# Antibody Fv variants against a Bacillus helix-turn-helix transcriptional regulator

Target sequence: MRFWLLKKRKHKEKTQDYIACKVKISRSMYAMIESGERNPSVLVAKNIARVLNFDWTLFLKSNVTIRVIFRVRISFLYCFPKTK

Starting Fv, numbered sequentially along each chain: VH: DVQLQESGPSLVKPSQTLSLTCSVTGDSITRYYWSWIRKFPGNRLEYMGYVDYDGRTYYNPSLKSRISITRDTSKNQYYLDLNSVTTEDTATYYCANSDDFYWGQGTLVTVSA VL: DIVLTQSPATLSVTPGNSVSLSCRASQSVDRLLHWYQQKSHESPRLLIKYAFMRASGIPSRFRGRGRGTRFRLSINSVETEDFGMYFCQQDYTKRETFGGGTKLEIK

A model of the two together, with the target as the first chain:
């Protein structure tokens, strides 16, 4: 549940479809990234951040759900689903 | 960690421009959204606006004709200018990071003759 | 603009008792509603972000809940350091707004 990402999109008044189109991913993939069910790849994260005008490293900070994907410390850049 | 510190005059005369500086340490101001918020006597809080990661601004419509927020990335500082102040602009002014909820300590600015 | 209405304006409580503070939004803010504590002459201290997520270092006696337009901050077993002002903030829109506050005071 990436509420900060929802905020960024709402502040830019963009739909999930719009972002998905601009980043060239499916709308359902973007929705899962926004809900926190999926982690974006570094490329996808950078593209989302460019479209919504924020530092892509926000995907790496303070997002509690990202830290549970792997037992290794480099897991923030994964495309796998997150779990609590 | 990120720290924000407001600085500027504590007393400003009516009709003049209130100018404040926020000095940021612990991170670059080019990474986040940086805001000004003020608290009036009587504990009412007002969101004034921000400068974003790319240097674009947003101003609260209630202040739009009077407010300017700028930044100097080489000094890692951002600024508030509020024009044509009145005694109703007397408040404690805070700089804040809108992404991680950091707040400065606040600075009281009194507008009086 | 989204108006945040906090109630009650003042809440008197004996330490050790529990309280619940209300914040109501004039239109949905989803979960983009945050709770702060502010003591006199201090900056606001973030307690709860995104309706339910405790900020770092905040004791578990502070709990937030709600979504949409109705939100609550609960403080179980109030301690003497908990007295002060509490306010909510929404950032669902660019024009962020704050509630008028609830003063928590010793009974």
């Amino acid at each position: 549940m990436r509420f900060w990402l929802l905020k960024k999109r709402k502040h830019k008044e963009k739909t999930q479809d719009y972002i998905a189109c601009k980043v060239k991913i499916s709308r359902s993939m973007y929705a899962m990234i926004e809900s926190g069910e999926r982690n974006p790849s570094v490329l996808v994260a950078k593209n989302i951040a460019r479209v919504l005008n924020f530092d892509w490293t926000l995907f790496l900070k303070s997002n509690v759900t990202i830290r549970v994907i792997f037992r290794v410390r480099i897991s923030f850049l994964y495309c796998f689903p997150k779990t609590k | 960690d990120v720290q924000l510190q407001e600085s500027g005059p504590s007393l400003v005369k009516p009709s003049q421009t209130l100018s404040l500086t926020c000095s940021v340490t612990g991170d670059s101001i080019t990474r986040y959204y940086w805001s000004w918020i003020r608290k009036f006597p009587g504990n009412r809080l007002e969101y004034m606006g921000y400068v974003d990661y790319d240097g674009r601004t947003y101003y609260n419509p209630s202040l739009k004709s009077r407010i300017s927020i700028t930044r100097d990335t080489s000094k890692n500082q951002y600024y508030l200018d509020l024009n044509s102040v009145t005694t109703e602009d007397t408040a404690t002014y805070y700089c804040a990071n809108s992404d991680d909820f950091y707040w400065g300590q606040g600075t009281l600015v009194t507008v009086s003759a | 603009d989204i108006v945040l209405t906090q109630s009650p304006a003042t809440l008197s409580v004996t330490p050790g008792n529990s309280v619940s503070l209300s914040c109501r939004a004039s239109q949905s803010v989803d979960r983009l509603l945050h709770w702060y504590q502010q003591k006199s002459h201090e900056s606001p201290r973030l307690l709860i972000k995104y309706a339910f997520m405790r900020a770092s270092g905040i004791p578990s006696r502070f709990r937030g809940r709600g979504r949409g337009t109705r939100f609550r901050l609960s403080i179980n077993s109030v301690e003497t350091e908990d007295f002060g002002m509490y306010f909510c903030q929404q950032d669902y829109t660019k024009r962020e707004t704050f509630g008028g506050g609830t003063k928590l005071e010793i009974k």

All structures and outcomes here are computed predictions, and none has been measured in a laboratory.

## Light p.Tyr50Ile

Light Tyr50, in CDR-L2, rests against target Phe3 and Trp4. The swap is predicted to be severely damaging. No reliable complex emerges, suggesting that a branched aliphatic side chain cannot replace the flat ring beside these aromatic residues.

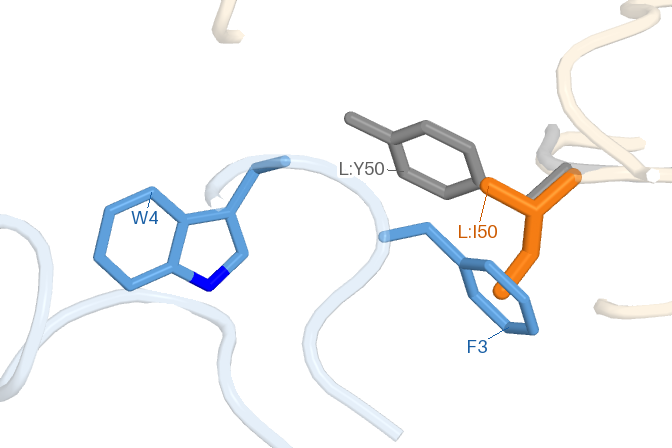
Light p.Tyr50Ile, overlaid on the parent's pose near target Phe3 and Trp4, with the old side chain gray, the new orange and target residues blue. Here and below, any dashes link polar atoms that lie close in one sampled model; some don't hold up in repeat predictions, and the text doesn't count them.

## Heavy p.Tyr53Thr + light p.Lys49Tyr

Heavy Tyr53, in CDR-H2, covers the target's Asn53–Phe54–Asp55 loop, while framework light Lys49 has no lasting contact. The pair is predicted to be tolerated, with no clear gain, and is not retained. Heavy Thr53 hydrogen-bonds to target Asn53 and light Leu32 reaches target Leu6, perhaps offsetting the lost ring. Light Tyr49 stays unengaged.

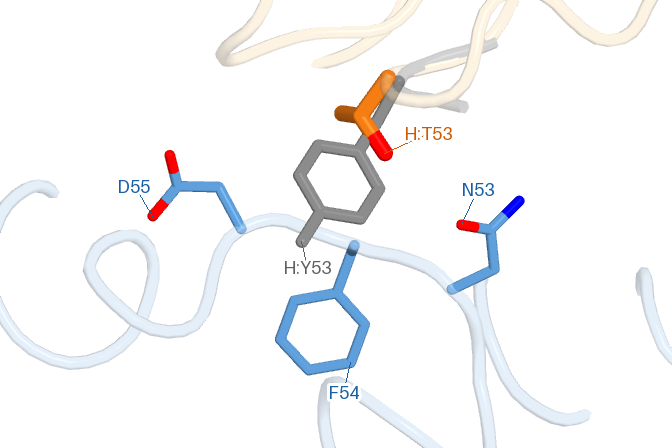
Heavy p.Tyr53Thr with target Asn53, Phe54 and Asp55.

## Heavy p.Asp52Tyr + light p.Thr93Asn

Heavy Asp52 hydrogen-bonds to target Asn53, and the backbone of light Thr93, in CDR-L3, to target His11. Together the swaps are predicted to be highly damaging. The model finds no dependable docking. Tyrosine may crowd a small polar site, but either swap could be responsible.

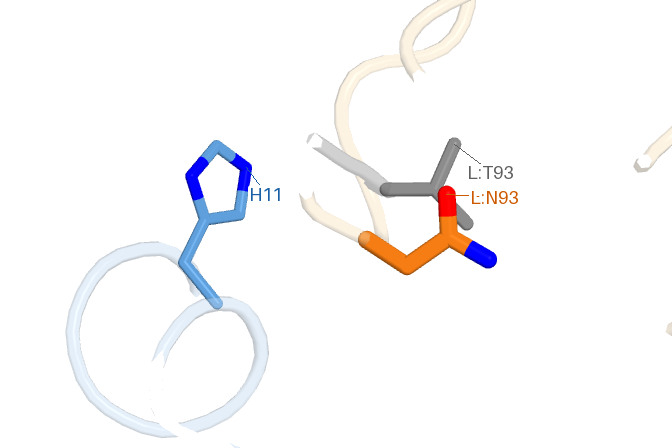
Light p.Thr93Asn with target His11.

## Heavy p.Ser98Pro

Heavy Ser98, in CDR-H3, hydrogen-bonds through its backbone to target Lys7. Proline is predicted to be tolerated, essentially neutral, and the parent sequence stands. The bond survives, probably because it needs no particular side chain. Heavy Asp54 gains a hydrogen bond to target Asn53 as heavy Tyr33 loses one.

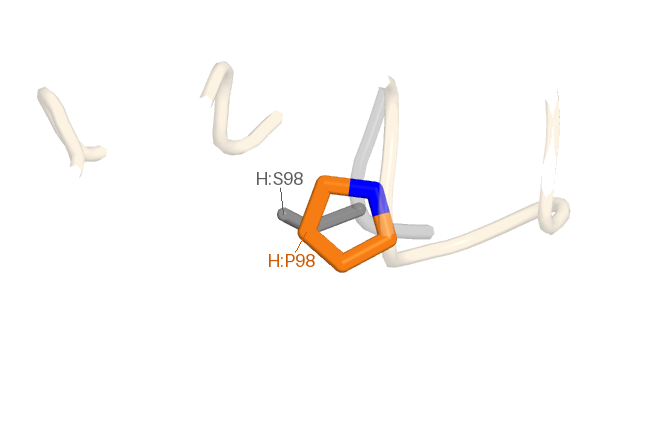
Heavy p.Ser98Pro, with no target residue close enough to draw.

## Light p.Arg31Ala

Light Arg31, in CDR-L1, lies against target Phe3. Alanine is predicted to be advantageous, and this variant becomes the parent sequence. Light Ala31 still meets Phe3, and light Asp30 now contacts target Leu6. Removing a long, positive side chain plausibly lets the loop settle against this hydrophobic patch on a lysine-rich helix.

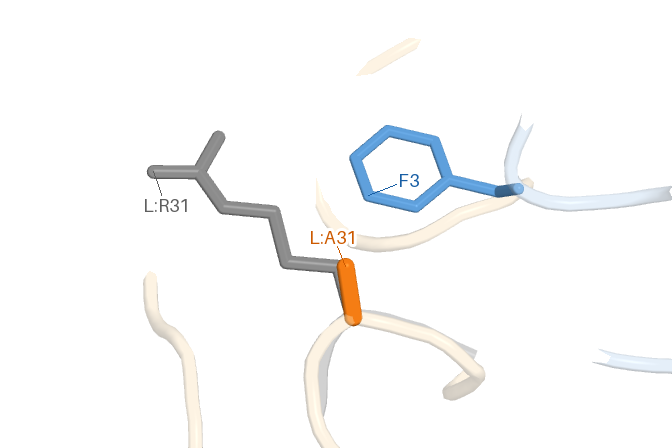
Light p.Arg31Ala with target Phe3.

## Heavy p.Tyr53Phe + light p.Leu32Phe

Heavy Tyr53 spans target Asn53 to Asp55, and light Leu32 touches target Phe3 and Lys7. The combination is predicted to be strongly damaging. Heavy Phe53 loses target Asp55, while light Phe32 adds target Leu6 and light Asp30 loses it. The missing hydroxyl or the bulkier light-chain residue could explain the decline.

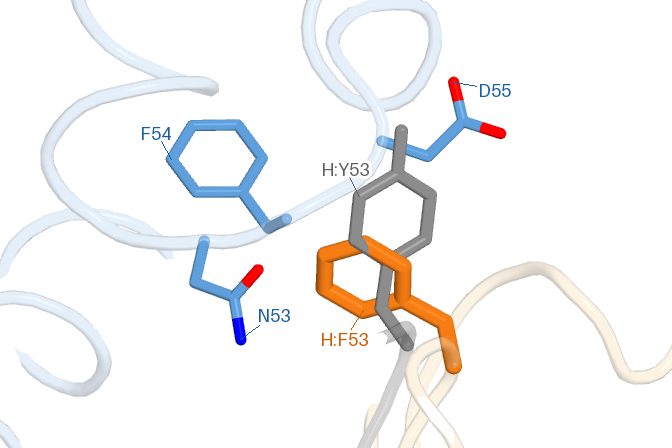
Heavy p.Tyr53Phe with target Asn53, Phe54 and Asp55.

## Light p.Asp30Val + light p.Phe52Leu

Light Asp30 contacts target Leu6, and light Phe52 adjoins target Phe3. This variant is predicted to be damaging. Light Val30 only grazes Phe3 and Leu6, and light Leu52 disengages, so thinner coverage of the hydrophobic patch is a likely cause.

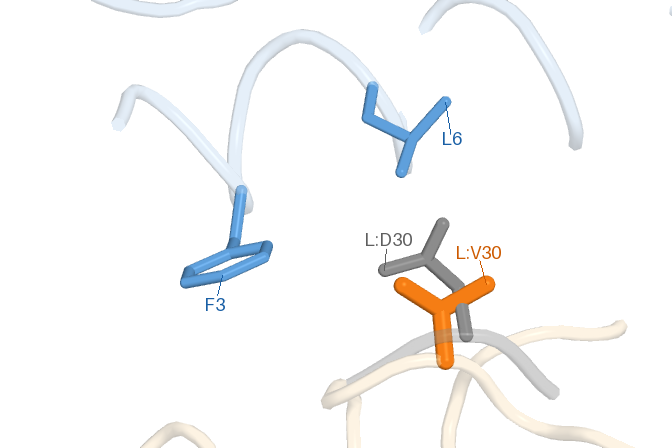
Light p.Asp30Val with target Phe3 and Leu6.

## Heavy p.Tyr32Gln + light p.Leu32Thr

Heavy Tyr32, in CDR-H1, leans on target Leu58 and hydrogen-bonds to target Lys61; light Leu32 meets target Phe3 and Lys7. Replacing both is predicted to be damaging. The smaller, polar residues make only faint contact, probably leaving both sites underfilled. Light Tyr50 gains a hydrogen bond to target Lys7, but heavy Arg31 and Ser98 lose theirs to target Thr57 and Lys7, respectively.

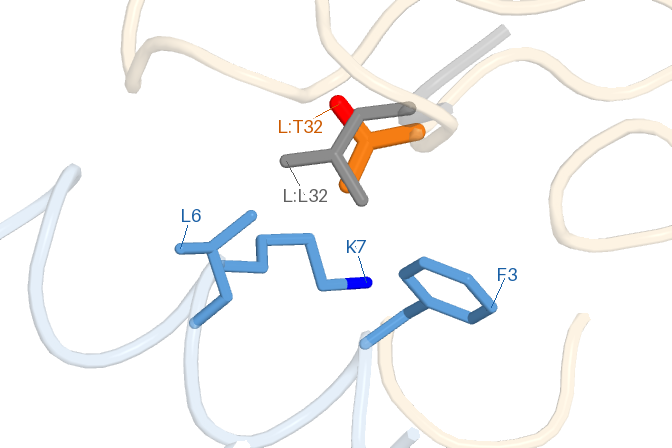
Light p.Leu32Thr with target Phe3, Leu6 and Lys7.

## Heavy p.Ser98Lys + light p.Leu32Tyr

Heavy Ser98 and light Leu32 both contact target Lys7, the latter also touching Phe3. The swaps are predicted to be severely damaging, leaving no credible binding arrangement. The new lysine may repel target Lys7 and Lys8, or the tyrosine may be too large.

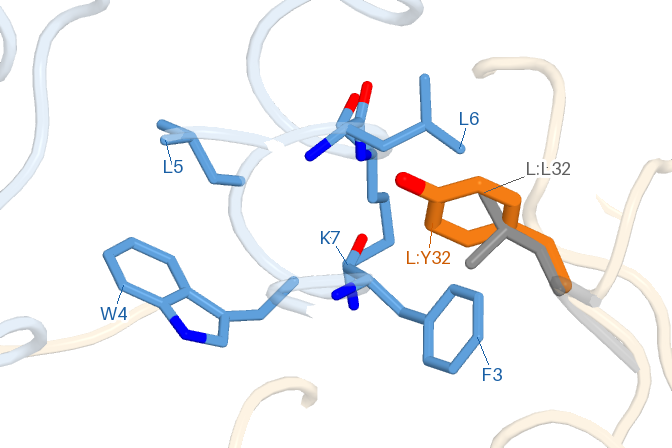
Light p.Leu32Tyr, overlaid on the parent's pose, with target Phe3, Trp4, Leu5, Leu6 and Lys7.

## Light p.Tyr50Glu + light p.Thr93Asn

Light Tyr50 sits against target Phe3 and Trp4, and light Thr93 bonds through its backbone to target His11. A heavily damaging effect is predicted. The complex cannot be placed with confidence. A carboxylate seems ill suited to the aromatic patch, although light Asn93 may contribute.

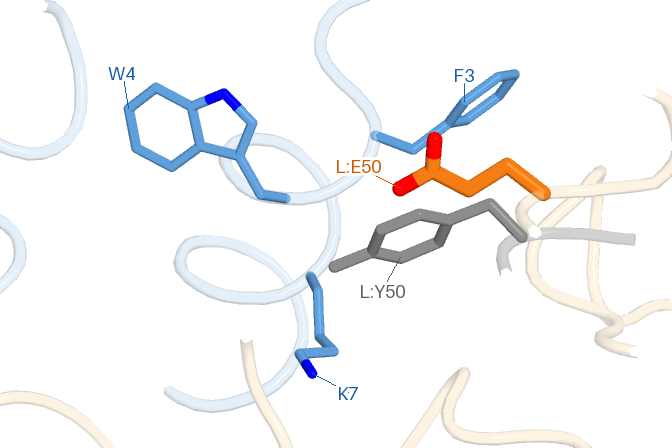
Light p.Tyr50Glu with target Phe3, Trp4 and Lys7.

## Heavy p.Asp52His

Heavy Asp52 forms a hydrogen bond with target Asn53. Histidine alone is predicted to be highly damaging. It gives up that bond and merely brushes target Lys12. Heavy Arg31 and Tyr32 lose hydrogen bonds and heavy Tyr53 leaves target Asp55, although light Tyr50 gains a bond to target Lys7. The compact aspartate apparently positions the surrounding loops.

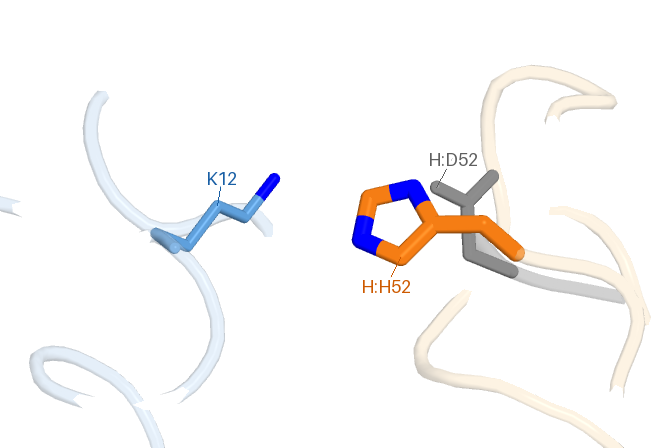
Heavy p.Asp52His near target Lys12, with the parent overlaid on the variant's pose.

## Light p.Tyr50His + light p.Lys94Asn

Light Tyr50 contacts target Phe3 and Trp4, while light Lys94 runs alongside target His11. The pair is predicted to be severely damaging, and no trustworthy complex forms. Histidine may be too small and polar to stand in for tyrosine, though the swaps are not separated.

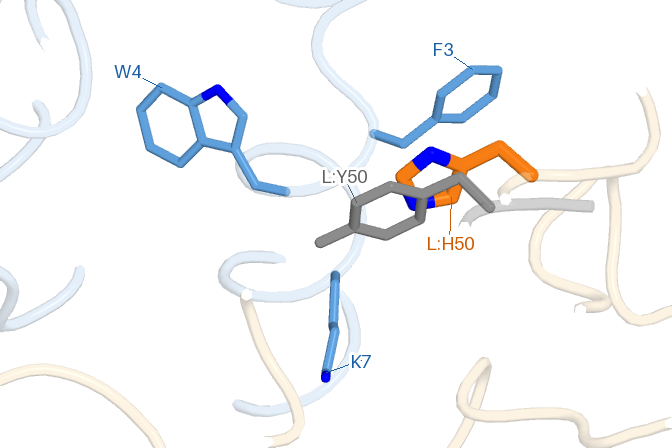
Light p.Tyr50His with target Phe3, Trp4 and Lys7.

## Heavy p.Tyr53His + heavy p.Asp54Gln

Heavy Tyr53 covers target Asn53 to Asp55, and heavy Asp54 touches target Asn53. These swaps are predicted to be advantageous, and both enter the parent sequence. Heavy His53 keeps the loop contacts, while heavy Gln54 only skims Asn53. Heavy Tyr33 and Arg56 gain hydrogen bonds to that asparagine, and heavy Asp99 reaches target Leu58. These gains appear to outweigh the lost salt bridge between heavy Arg31 and target Asp55.

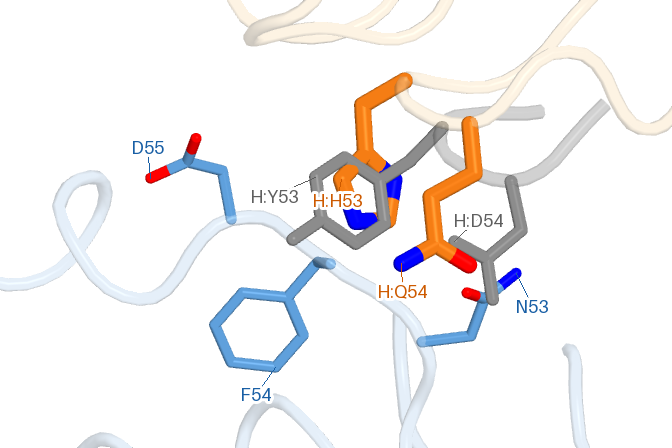
Heavy p.Tyr53His + heavy p.Asp54Gln with target Asn53, Phe54 and Asp55.

## Heavy p.His53Arg + light p.Lys94Gln

Heavy His53 rests on target Asn53 to Asp55, and light Lys94 on target His11. The result is predicted to be damaging. Heavy Arg53 hydrogen-bonds to target Asn53 and the Phe54 backbone, light Gln94 retains His11, and heavy Arg31 regains its salt bridge. However, heavy Tyr32 loses its packing against target Leu58 and Lys61, and heavy Arg56 leaves Asn53 and approaches the like-charged target Lys12. These shifts may cost more than the new bonds supply.

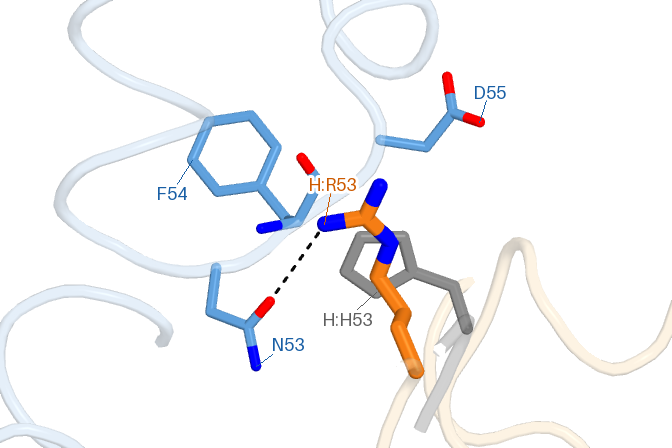
Heavy p.His53Arg with target Asn53, Phe54 and Asp55.

## Heavy p.Ser98Glu + heavy p.Asp99Glu

Heavy Ser98 has a backbone bond to target Lys7; heavy Asp99 forms a salt bridge with target Lys8 and touches Leu58. The double swap is predicted to be advantageous and is carried forward. Heavy Glu98 forms a salt bridge with Lys7, while heavy Glu99 keeps the earlier contacts and also lies along Lys8. Added negative charge and longer reach probably suit these lysines.

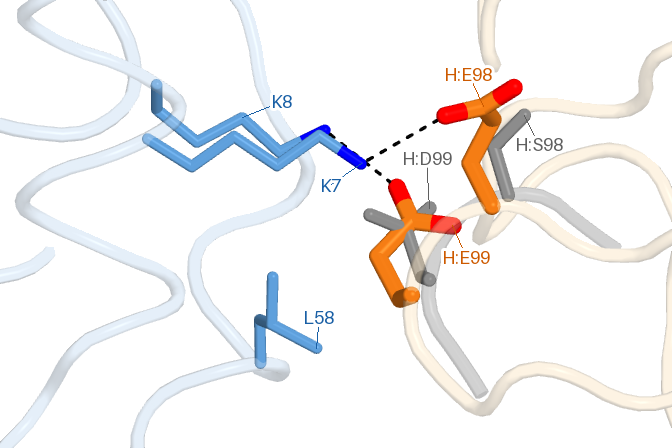
Heavy p.Ser98Glu + heavy p.Asp99Glu with target Lys7, Lys8 and Leu58.

## Heavy p.Tyr33His + light p.Thr93Asn

Heavy Tyr33 hydrogen-bonds to the side chain and backbone of target Asn53, and light Thr93 to target His11. This pairing is predicted to be strongly damaging. Light Asn93 preserves its backbone bond, but heavy His33 loses Asn53 and scarcely reaches target Lys8. The shorter ring is a plausible cause, although every variant containing light Asn93 fares poorly.

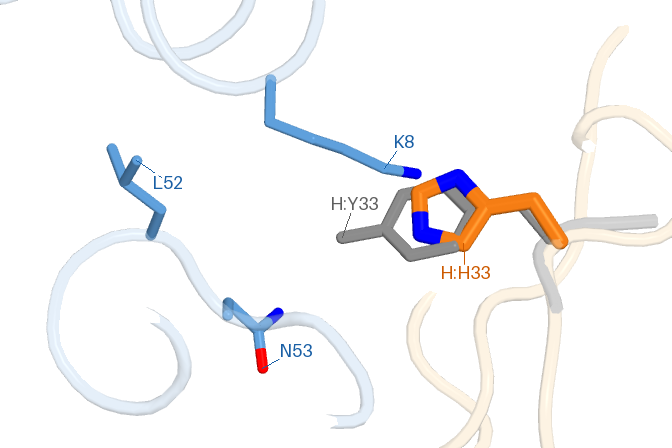
Heavy p.Tyr33His with target Lys8, Leu52 and Asn53.

## Heavy p.Gln54Asp + light p.Asp91Glu

Heavy Gln54 skims target Asn53. Light Asp91 forms a salt bridge with target Lys7 and a backbone hydrogen bond with His11. The variant is predicted to be damaging. Both positions keep their contacts and light Leu32 adds target Leu6, so the contacts do not explain the decline.

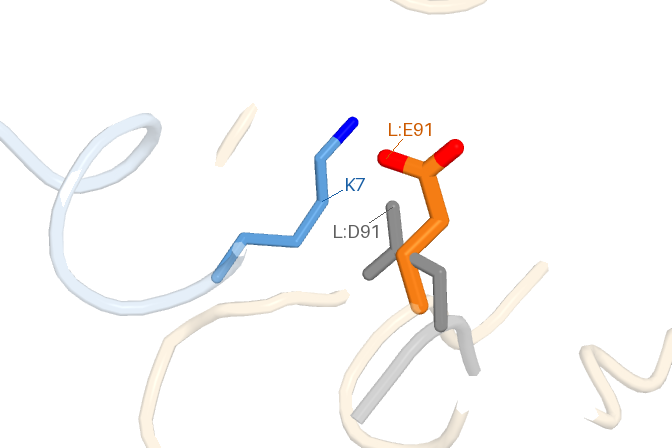
Light p.Asp91Glu with target Lys7.

## Final design and target preferences

The best design carries light p.Arg31Ala and heavy p.Tyr53His + p.Asp54Gln + p.Ser98Glu + p.Asp99Glu, and is predicted to be far better than the starting Fv.

Final sequence: VH: DVQLQESGPSLVKPSQTLSLTCSVTGDSITRYYWSWIRKFPGNRLEYMGYVDHQGRTYYNPSLKSRISITRDTSKNQYYLDLNSVTTEDTATYYCANEEDFYWGQGTLVTVSA VL: DIVLTQSPATLSVTPGNSVSLSCRASQSVDALLHWYQQKSHESPRLLIKYAFMRASGIPSRFRGRGRGTRFRLSINSVETEDFGMYFCQQDYTKRETFGGGTKLEIK

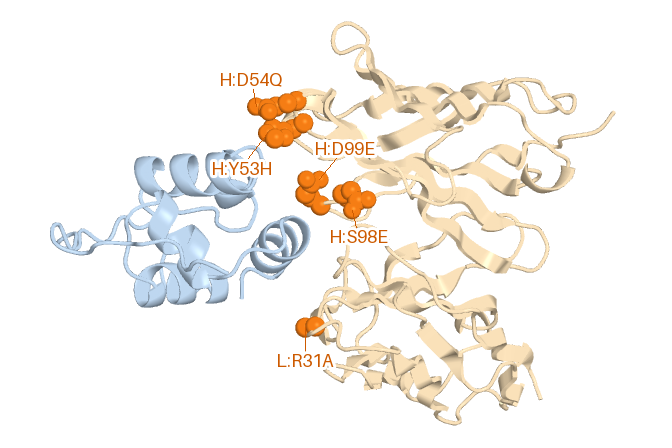
The final complex, with the target pale blue, the binder pale orange and side chains that differ from the start as orange spheres.

Around target Phe3, the predictions favor a hydrophobic surface: alanine at light 31, leucine at light 32, and aromatic rings at light 50 and 52. For target Lys7, Lys8 and Lys61, they favor acidic partners at light 91 and heavy 98 to 100, with heavy Tyr32 covering target Leu58. Target Asn53 is best served by hydrogen bonds from heavy Tyr33, Asp52 and Arg56, with heavy His53 over the loop, while light Tyr92, Thr93 and Lys94 hold target Lys10 and His11.

The clearest swaps to avoid, each predicted to be severely damaging alone, are light p.Tyr50Ile and heavy p.Asp52His. Paired swaps also argue, less directly, against aromatic residues at light 32, asparagine at light 93, and added positive charge at heavy 53 or 98.